Nanobody replacements against an EthD domain-containing protein

The target was an EthD domain-containing protein from Chloroflexota.

Target sequence: MIKTIALAHRKPGLTREEYSKYWLETHAPLAARLIPYVKRYVQNHFVEVPGMEYEGDGIVEMWYDDIQSWQKSRDVVMSNKELAMDAANFVKMKAGNFWVVEEHVILDKMNKK

Starting nanobody, numbered sequentially rather than by an antibody scheme: EVQLLESGGGEVQPGGSLRLSCAASGFTFSDSDMSWYRQAPGKQREWVSTITDGGSTQYAESVKGRFTISRDNAKNTLYLQMSSLRAEDTAVYYCARVEFGWVPFLVPNPDVWGQGTLVTVKP

Here is the predicted structure of the unmutated complex.
């Protein structure tokens, strides 16, 4: 199983609250519908913690069966401008980062049953 | 005015090669990410390849190993070298200036398009 991790910055002029609302309520349903082959889609909205400074404003995680599934998904997404056009409403362009990783779960007490 | 002009299309036999060019004007080409897209008759436009302002490249799986994207910043020109052409490569090929969304390299946002150049791979 392969996971992708993306770091995003909010569009200049938005508060973090406006960014998070748009991402969760407007962008999320669109992305969930348009991005194929994704087995799990998780948005990580940054939480204010006194004394902590973050780079960016959010992290998205997506799981795929394998690298080939991700590459097929990427080719579809790269061909569909609707998702990119919607991202331009709340995301700062040419900012952030992206990683393809292999996830190793060392401890998992969340699924006790 | 921002303009992109493709050239180099034409008819070719299966297994043949073509080199497409895209002349850019009206913007700082060296600071822009550039992509090739193609559209076959009756199909939606599909992404082919991208090259970033730093020279990193990415290809659709259907063309990887056969196509090579490149740029000449001194000439404000984007290229696509196509080899081992197949009938399914028949399409109008478009040059595009892109902005990547919230992830560099992954989610292009094309904001300027050329008029296209036709590539026909004869059966």
């Amino acid at each position: 199983m392969i996971k992708t991790i993306a770091l995003a910055h909010r569009k200049p002029g938005l508060t973090r609250e406006e960014y998070s609302k748009y991402w969760l309520e407007t962008h999320a349903p669109l992305a969930a519908r348009l991005i194929p082959y994704v087995k799990r889609y998780v948005q990580n909205h940054f939480v204010e913690v006194p004394g902590m400074e973050y780079e960016g404003d959010g992290i998205v995680e997506m799981w795929y069966d394998d690298i080939q599934s991700w590459q097929k998904s990427r080719d579809v997404v790269m061909s569909n401008k609707e998702l990119a056009m919607d991202a331009a409403n709340f995301v700062k362009m040419k900012a952030g980062n992206f990683w393809v990783v292999e996830e190793h779960v060392i401890l998992d007490k969340m699924n006790k049953k | 005015e921002v303009q992109l002009l493709e050239s180099g299309g034409g008819e070719v036999q299966p297994g043949g090669s073509l080199r497409l060019s895209c002349a850019a004007s009206g913007f700082t080409f060296s600071d822009s990410d550039m992509s090739w897209y193609r559209q076959a008759p009756g199909k939606q436009r599909e992404w082919v390849s991208t090259i970033t302002d730093g020279g990193s490249t990415q290809y659709a799986e259907s063309v990887k190993g056969r196509f090579t994207i490149s740029r000449d910043n001194a000439k404000n020109t984007l290229y696509l070298q196509m080899s081992s052409l197949r009938a399914e490569d028949t399409a109008v090929y478009y040059c595009a200036r892109v902005e990547f969304g919230w992830v560099p390299f992954l989610v292009p946002n094309p904001d300027v398009w050329g008029q296209g150049t036709l590539v026909t791979v004869k059966p």

Every structure and every effect on binding described here came from calculation, and none was measured at the bench.

The first step was Glu99→Ser + Gly101→Thr in the binder's CDR3 loop. Glu99 had grazed target Met93, and Gly101 had lightly brushed target Val91, Met93, Lys94 and Ala95. The variant underperformed in silico, so the starting sequence remained the working design. The binder took a different pose, in which neither new residue held a steady contact. Losing glycine's flexibility may have altered the loop.

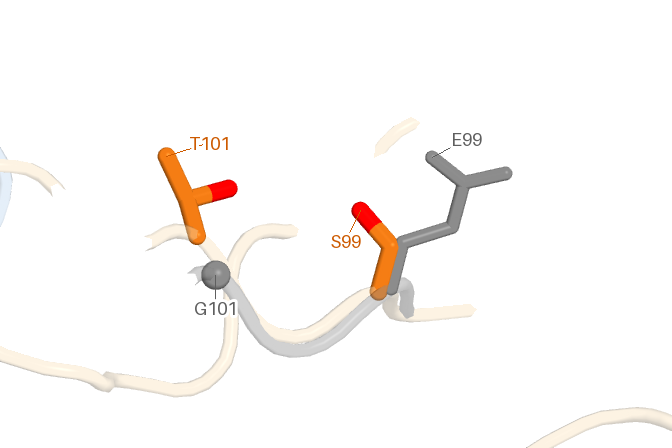
Gly101→Thr + Glu99→Ser, with old side chains gray and new ones orange; target residues, blue in the close-ups, are too distant to appear here. Each close-up shows one of several predicted models, with close polar atoms joined by dashes; the discussion ignores those that don't recur across predictions.

Next came Asp33→Leu + Asn109→Glu. Asp33, in CDR1, had formed a salt bridge with target Lys94, while Asn109, in CDR3, had rested against target Ala84. The pair was predicted to destabilize the complex severely and was dropped. No reliable pose emerged, but leucine cannot form a salt bridge, and a charge beside alanine could have been costly too.

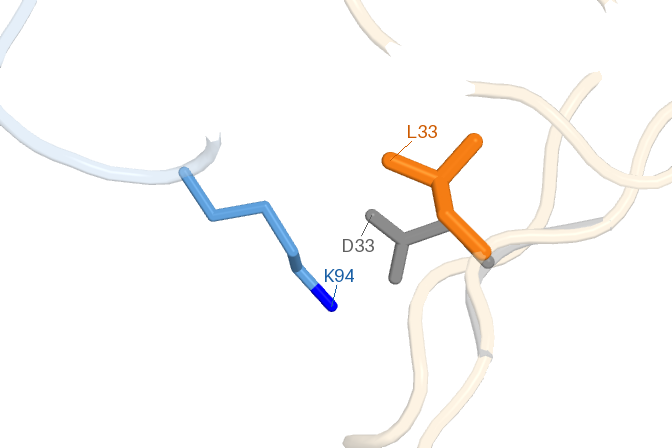
Asp33→Leu with target Lys94.

The third step combined Gln58→Asn + Phe100→Met + Asn109→Glu. Gln58, in CDR2, had only skimmed target Met78, Phe100 had shared a backbone hydrogen bond with target Lys94, and Asn109 had touched target Ala84. This variant also fell far behind in silico and could not be placed with confidence. Glu109 was common to this step and the previous one, which made it a suspect, though it was not tested alone.

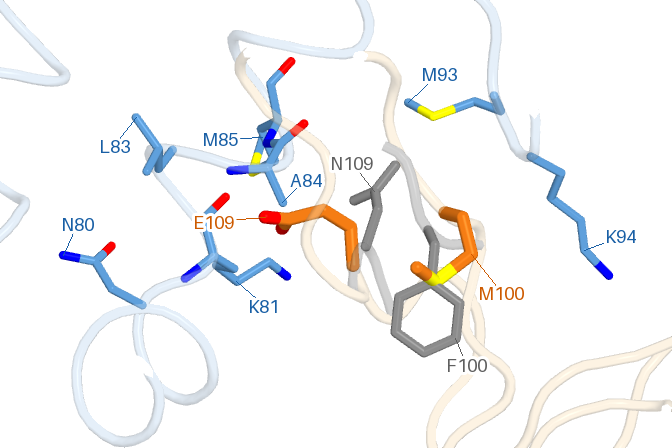
Phe100→Met + Asn109→Glu with target residues including Ala84, Met85, Met93 and Lys94.

Phe100→Met + Phe105→Met exchanged two CDR3 aromatics. Phe100 had bonded to target Lys94 through the backbone, and Phe105 had made glancing contact with target Met78. The pair was predicted to stabilize the complex and became part of the working design. Met100 kept the hydrogen bond, Met105 settled against target Arg74, Val77 and Phe98, and binder Glu99 now packed against target Met93. The flexible side chains may have let the loop sit more closely, but neither could be credited separately.

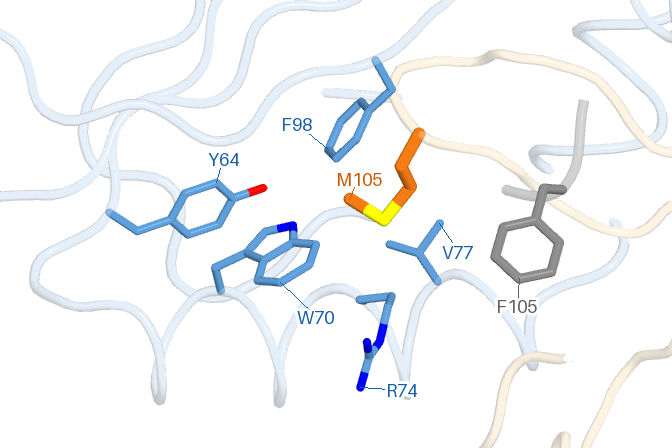
Phe105→Met with target Tyr64, Trp70, Arg74, Val77 and Phe98.

On that background came Glu99→Ile + Val103→Leu + Met105→Trp. Glu99 had contacted target Met93, Val103 target His27 and Val91, and Met105 target Arg74, Val77 and Phe98. In silico, the variant underperformed the working design by a wide margin. It gave no dependable pose, so crowding by the larger leucine and tryptophan was only a guess.

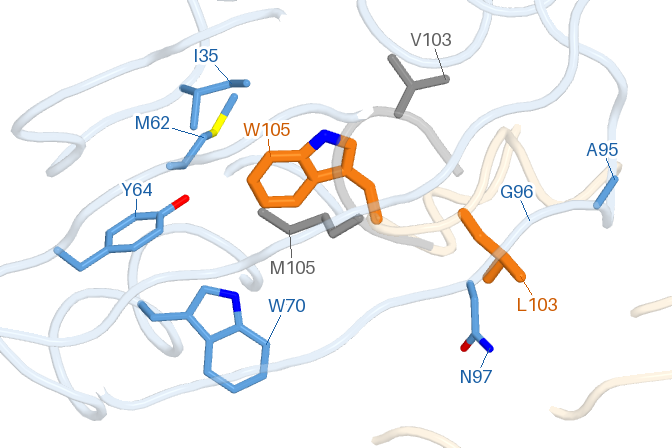
Met105→Trp + Val103→Leu with target residues including Ile35, Met62, Tyr64 and Trp70.

Asp31→Thr + Tyr59→Asn + Asn109→Gly changed one residue in each CDR. Asp31 and Tyr59 had just reached target Lys94 and Arg74, respectively, and Asn109 had lain against target Ala84. Strong destabilization was predicted, and the binding geometry was uncertain. Glycine may have loosened CDR3 while giving up side-chain packing, although the other replacements could have mattered as much.

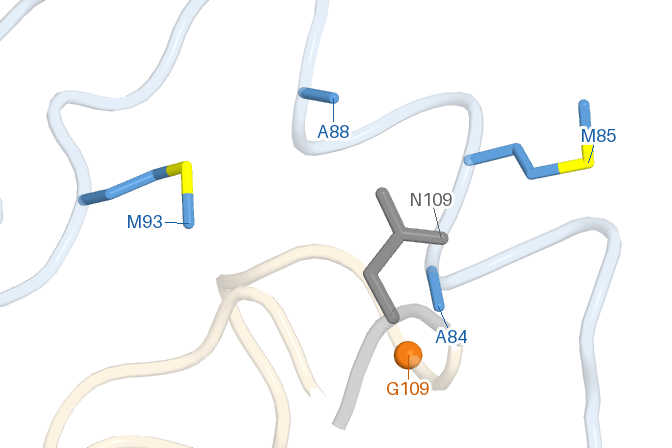
Asn109→Gly with target Ala84, Met85, Ala88 and Met93.

The seventh step was Glu99→Phe + Val107→Thr, at CDR3 positions that had leaned on target Met93 and Ala84, respectively. It underperformed heavily in silico, again without a trustworthy pose. Threonine may have put a hydroxyl where a methyl group fitted better, or phenylalanine may have been too bulky.

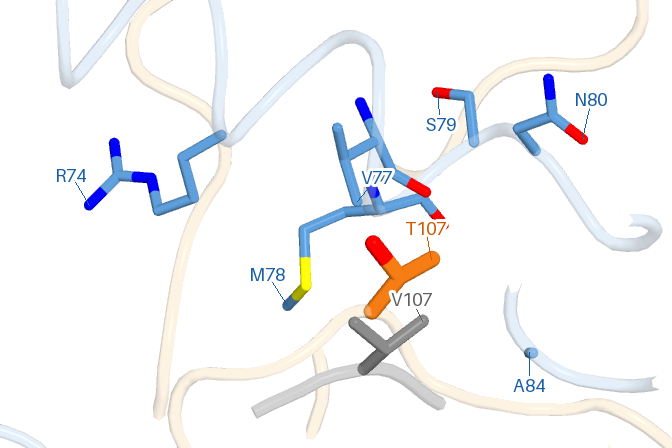
Val107→Thr with target residues including Val77, Met78 and Ala84.

Gly101→Tyr + Leu106→Pro followed, also in CDR3. Gly101 had scarcely met target Met93, and Leu106 had grazed target Met78. This variant outperformed the working design in silico and took its place. Tyr101 spread across target Ala87, Ala88, Val91, Lys92 and Met93, Pro106 met target Phe98, and binder Asn109 gained contact with target Met85. The aromatic ring plausibly covered an underused, largely nonpolar patch while proline steadied the loop.

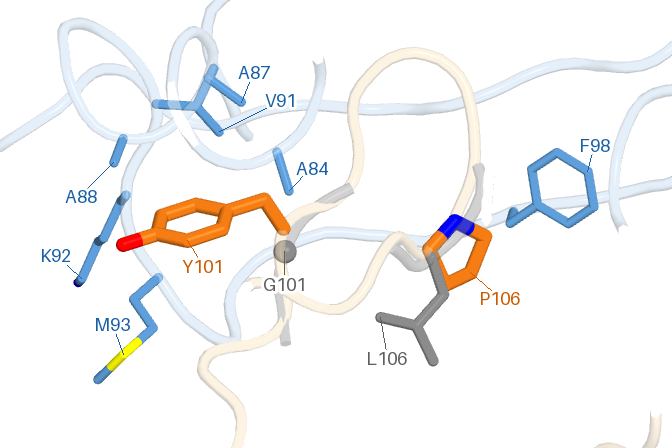
Gly101→Tyr + Leu106→Pro with target residues including Ala87, Ala88, Val91, Met93 and Phe98.

The ninth step altered CDR2 with Asp53→Asn + Gln58→Tyr + Tyr59→Phe. Asp53 had formed a salt bridge with target Lys94, Gln58 had brushed target Arg74 and Met78, and the Tyr59 backbone had hydrogen-bonded to that arginine. The set was predicted to destabilize the complex greatly. Phe59 kept the backbone bond and binder Trp102 gained a hydrogen bond to the backbone of target Ala95, but Asn53 and Tyr58 made no lasting contact. The lost charge pair seemed the likeliest cause.

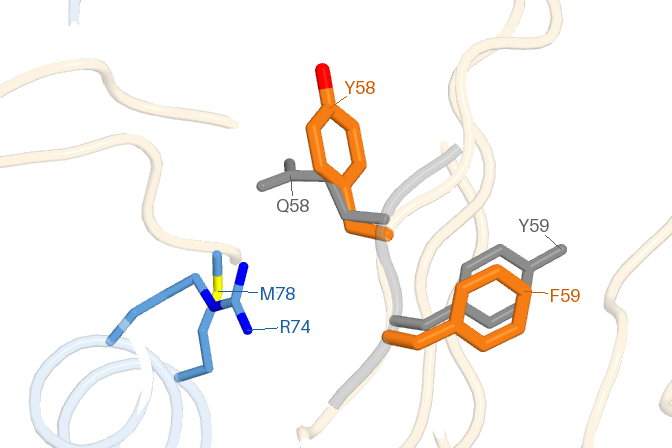
Tyr59→Phe + Gln58→Tyr with target Arg74 and Met78.

In Glu99→Arg + Tyr101→His, the glutamate had touched target Met93 and the tyrosine had covered the target patch between Ala87 and Met93. The computed result was a large drop in performance. Arg99 still reached Met93, but His101 no longer packed against target Val91 or Lys92, and binder Asn109 lost target Met85. A smaller, more polar ring probably covered the patch less well, and the charge reversal may have added to the cost.

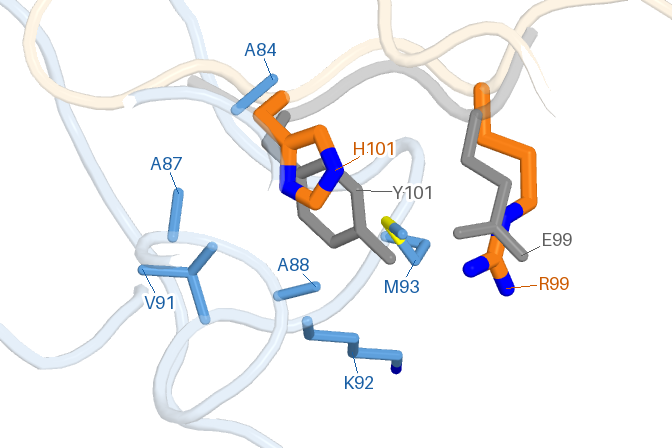
Tyr101→His + Glu99→Arg with target Ala84, Ala87, Ala88, Val91, Lys92 and Met93.

Then came Val103→Lys + Pro104→Gly. Val103 had sat against target Ala8 and Val91, and Pro104 against target Ile35, Met62 and Leu83. The pair underperformed in silico. Both new residues left those hydrophobic partners and only skimmed the target around Asn97. Binder Tyr101 traded target Val91 and Lys92 for Ala84 and Lys94, and binder Asp31 lost its backbone hydrogen bond to that lysine. A charge and a flexible glycine probably suited this greasy surface poorly.

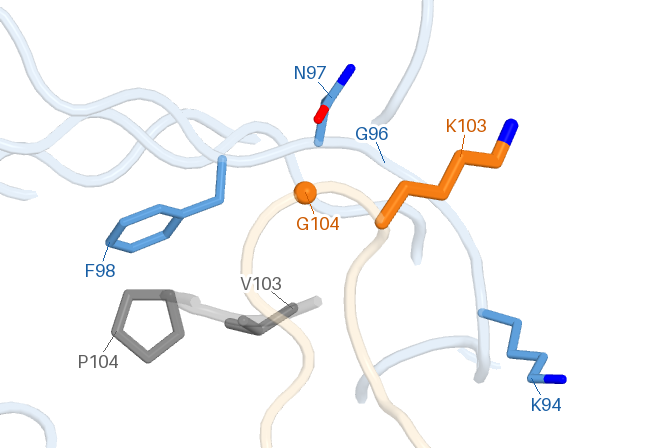
Val103→Lys + Pro104→Gly with target Lys94, Gly96, Asn97 and Phe98.

The twelfth step was Asp31→Gln + Asp53→Trp + Asn109→Glu. Both aspartates had held target Lys94, Asp31 through its backbone and Asp53 by a salt bridge, while Asn109 had contacted target Ala84 and Met85. A major destabilization was predicted, with no credible pose to inspect. Removing the Asp53 charge and introducing Glu109 had each featured in earlier setbacks, so either could have contributed.

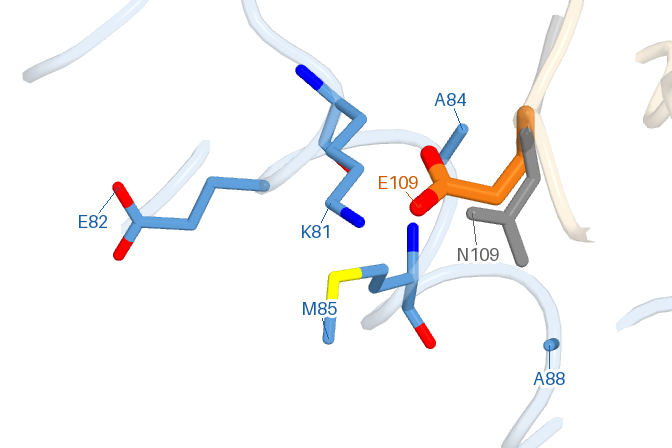
Asn109→Glu with target Lys81, Glu82, Ala84, Met85 and Ala88.

Tyr59→Lys + Trp102→Leu came next. Tyr59 had bonded to target Arg74 through its backbone, and Trp102 had lain along target Lys94, Gly96, Asn97 and Phe98. The variant roughly matched the working design in silico and was not carried forward. Lys59 kept the backbone bond, which needs no particular side chain. Leu102 retained target Gly96, Asn97 and Phe98 while exchanging Lys94 for Ala6, suggesting that a large ring was dispensable there.

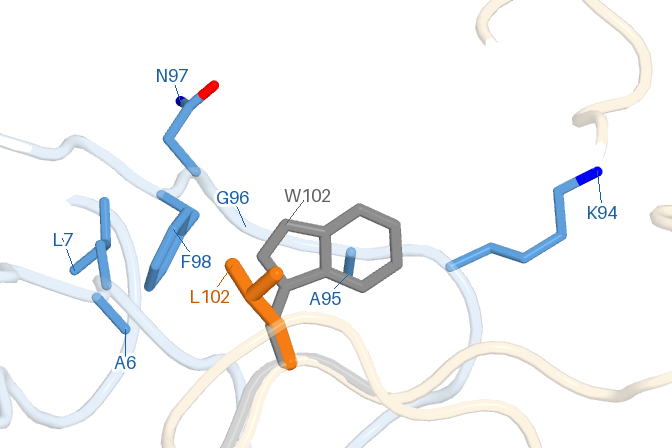
Trp102→Leu with target residues including Ala6, Gly96, Asn97 and Phe98.

With Gln58→Asn + Met105→Phe, position 105 returned to its starting residue. Gln58 had lightly touched target Arg74 and Met78, and Met105 had packed against target Arg74, Val77 and Phe98. Predicted stability was essentially unchanged, and the working design stayed. Both new residues kept the same partners, which may explain the tie. Elsewhere, binder Val103 gained target Ala87, binder Val107 moved from target Ala84 to Val77, and framework Trp47 lost target Asp75.

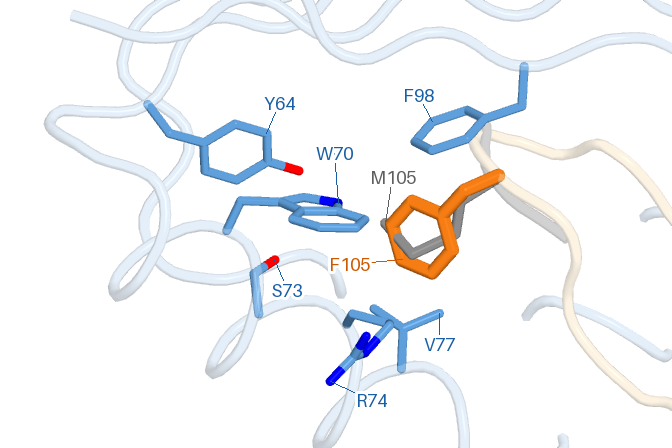
Met105→Phe with target Tyr64, Trp70, Ser73, Arg74, Val77 and Phe98.

The fifteenth step, Asp53→Trp + Pro108→Tyr, replaced the salt-bridge partner of target Lys94 and a CDR3 proline resting on target Met78. It was predicted to destabilize the complex. Trp53 hardly reached the lysine, whereas Tyr108 stayed on the methionine. Binder Trp102 gained hydrogen bonds to the backbone of target Lys94 and Gly96, and binder Val103 reached target Val60, but these apparently did not make up for the salt bridge.

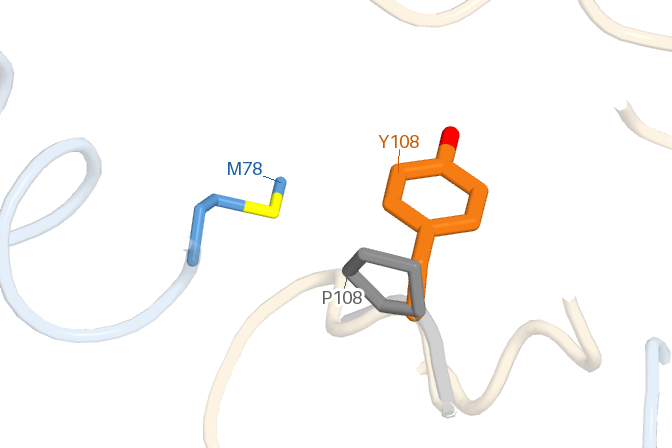
Pro108→Tyr with target Met78.

Tyr101→Arg + Met105→Asp followed. Tyr101 had covered the target patch around Val91, and Met105 had contacted target Arg74, Val77 and Phe98. The variant underperformed drastically in silico. Arg101 kept most of the patch and hydrogen-bonded to the Val91 backbone, but Asp105 retained only Phe98, and binder Asn109 lost target Met85. A short, charged side chain in a mostly hydrophobic site was a plausible cause, though the arginine could not be cleared.

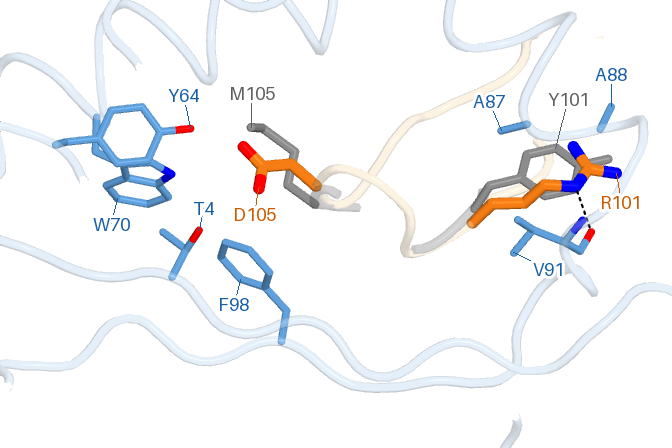
Tyr101→Arg + Met105→Asp with target residues including Trp70, Ala87, Val91 and Phe98.

The next step was Tyr101→Ile + Pro104→Leu + Pro108→Ser. Tyr101 had occupied the same patch, Pro104 had touched target Ile35, Met62 and Leu83, and Pro108 target Met78. The prediction was a less stable complex. Ile101 packed only against target Ala84, Ala87 and Met93, and binder Asn109 again lost target Met85. Yet Leu104 added target Tyr41 and Val60, Ser108 kept target Met78, framework Tyr37 bonded to that methionine's backbone, and binder Val107 gained target Val77. These mixed changes gave no clear explanation, though losing the tyrosine may have outweighed the gains.

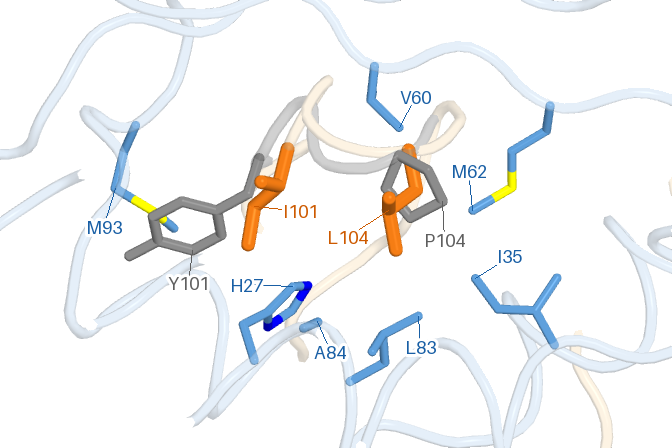
Pro104→Leu + Tyr101→Ile with target residues including Ile35, Val60, Met62, Ala84 and Met93.

Pro104→Trp + Val107→Ile + Pro110→Tyr enlarged three CDR3 residues. Pro104 had nestled against target Ile35, Met62 and Leu83, Val107 against target Ala84, and Pro110 against target Lys81. In silico, this fell far short of the working design. The pose shifted, with Trp104 lying on target Phe98 instead. Ile107 and Tyr110 kept their partners, and binder Tyr110, Met100 and Trp102 gained packing, but Asp31 and Asp53 lost their bonds to target Lys94, and Glu99 lost target Met93. Tryptophan was probably too large for the proline's site.

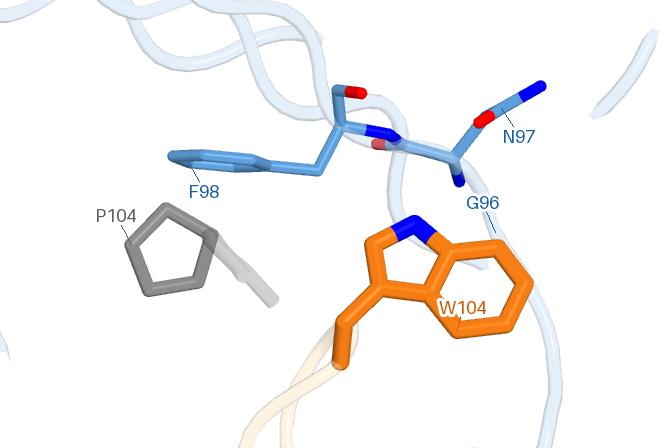
Pro104→Trp with target Gly96, Asn97 and Phe98.

The nineteenth step was Trp102→Val + Met105→Phe + Pro108→Ala. Trp102 had contacted target Lys94, Gly96, Asn97 and Phe98, Met105 target Arg74, Val77 and Phe98, and Pro108 target Met78. The combination was predicted to stabilize the complex and became the working design. Val102 exchanged target Lys94 for Ala8, Phe105 added target Met62 and Trp70, Ala108 kept target Met78, and framework Trp47 gained target Arg74. Since Phe105 had brought no net gain alongside Asn58, its smaller neighbours here may have helped the ring seat more deeply.

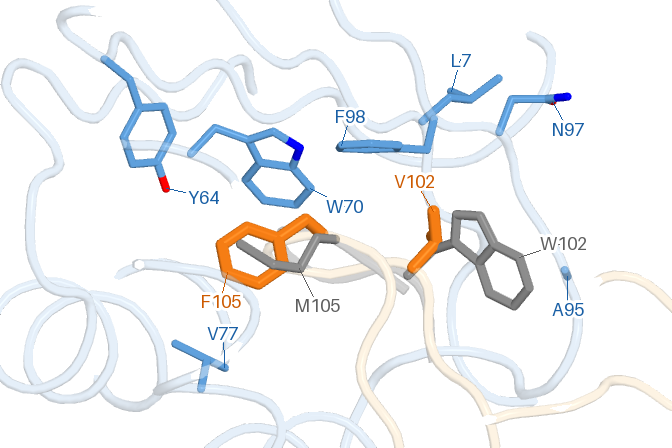
Trp102→Val + Met105→Phe with target residues including Trp70, Val77, Asn97 and Phe98.

That design was the best overall and far outperformed the start in silico. It carried Phe100→Met + Gly101→Tyr + Trp102→Val + Leu106→Pro + Pro108→Ala, with position 105 back at phenylalanine.

Final sequence: EVQLLESGGGEVQPGGSLRLSCAASGFTFSDSDMSWYRQAPGKQREWVSTITDGGSTQYAESVKGRFTISRDNAKNTLYLQMSSLRAEDTAVYYCARVEMYVVPFPVANPDVWGQGTLVTVKP

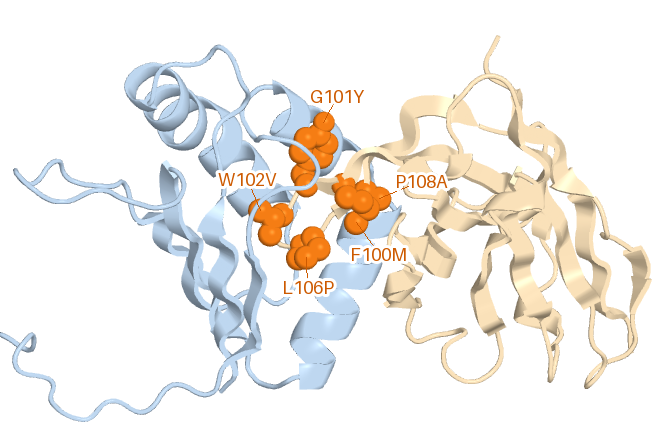
The whole final complex, with the target pale blue, the binder pale orange and side chains that differ from the start as orange spheres.

Overall, the predictions favored a largely hydrophobic CDR3 with carefully placed bulk. That meant tyrosine at binder position 101 over the target patch around Val91 and Met93, compact nonpolar residues at 102 to 104, and phenylalanine or methionine at 105 against target Val77 and Phe98. The best design also had Pro106 on target Phe98, Val107 and Asn109 on target Ala84, and Ala108 on target Met78. Around this core, the models favored an acidic binder residue at 53 for target Lys94, supported by backbone bonds from positions 31 and 100, while binder Trp47, Glu61 and the backbone at 59 held the target helix around Arg74.

The predictions argued against removing the acids that paired with target Lys94, placing charges at binder positions 103, 105 or 109, putting tryptophan at 104 or 105, and replacing Glu99 or Tyr101. Every step changed several residues together, so these single-position preferences remained inferences.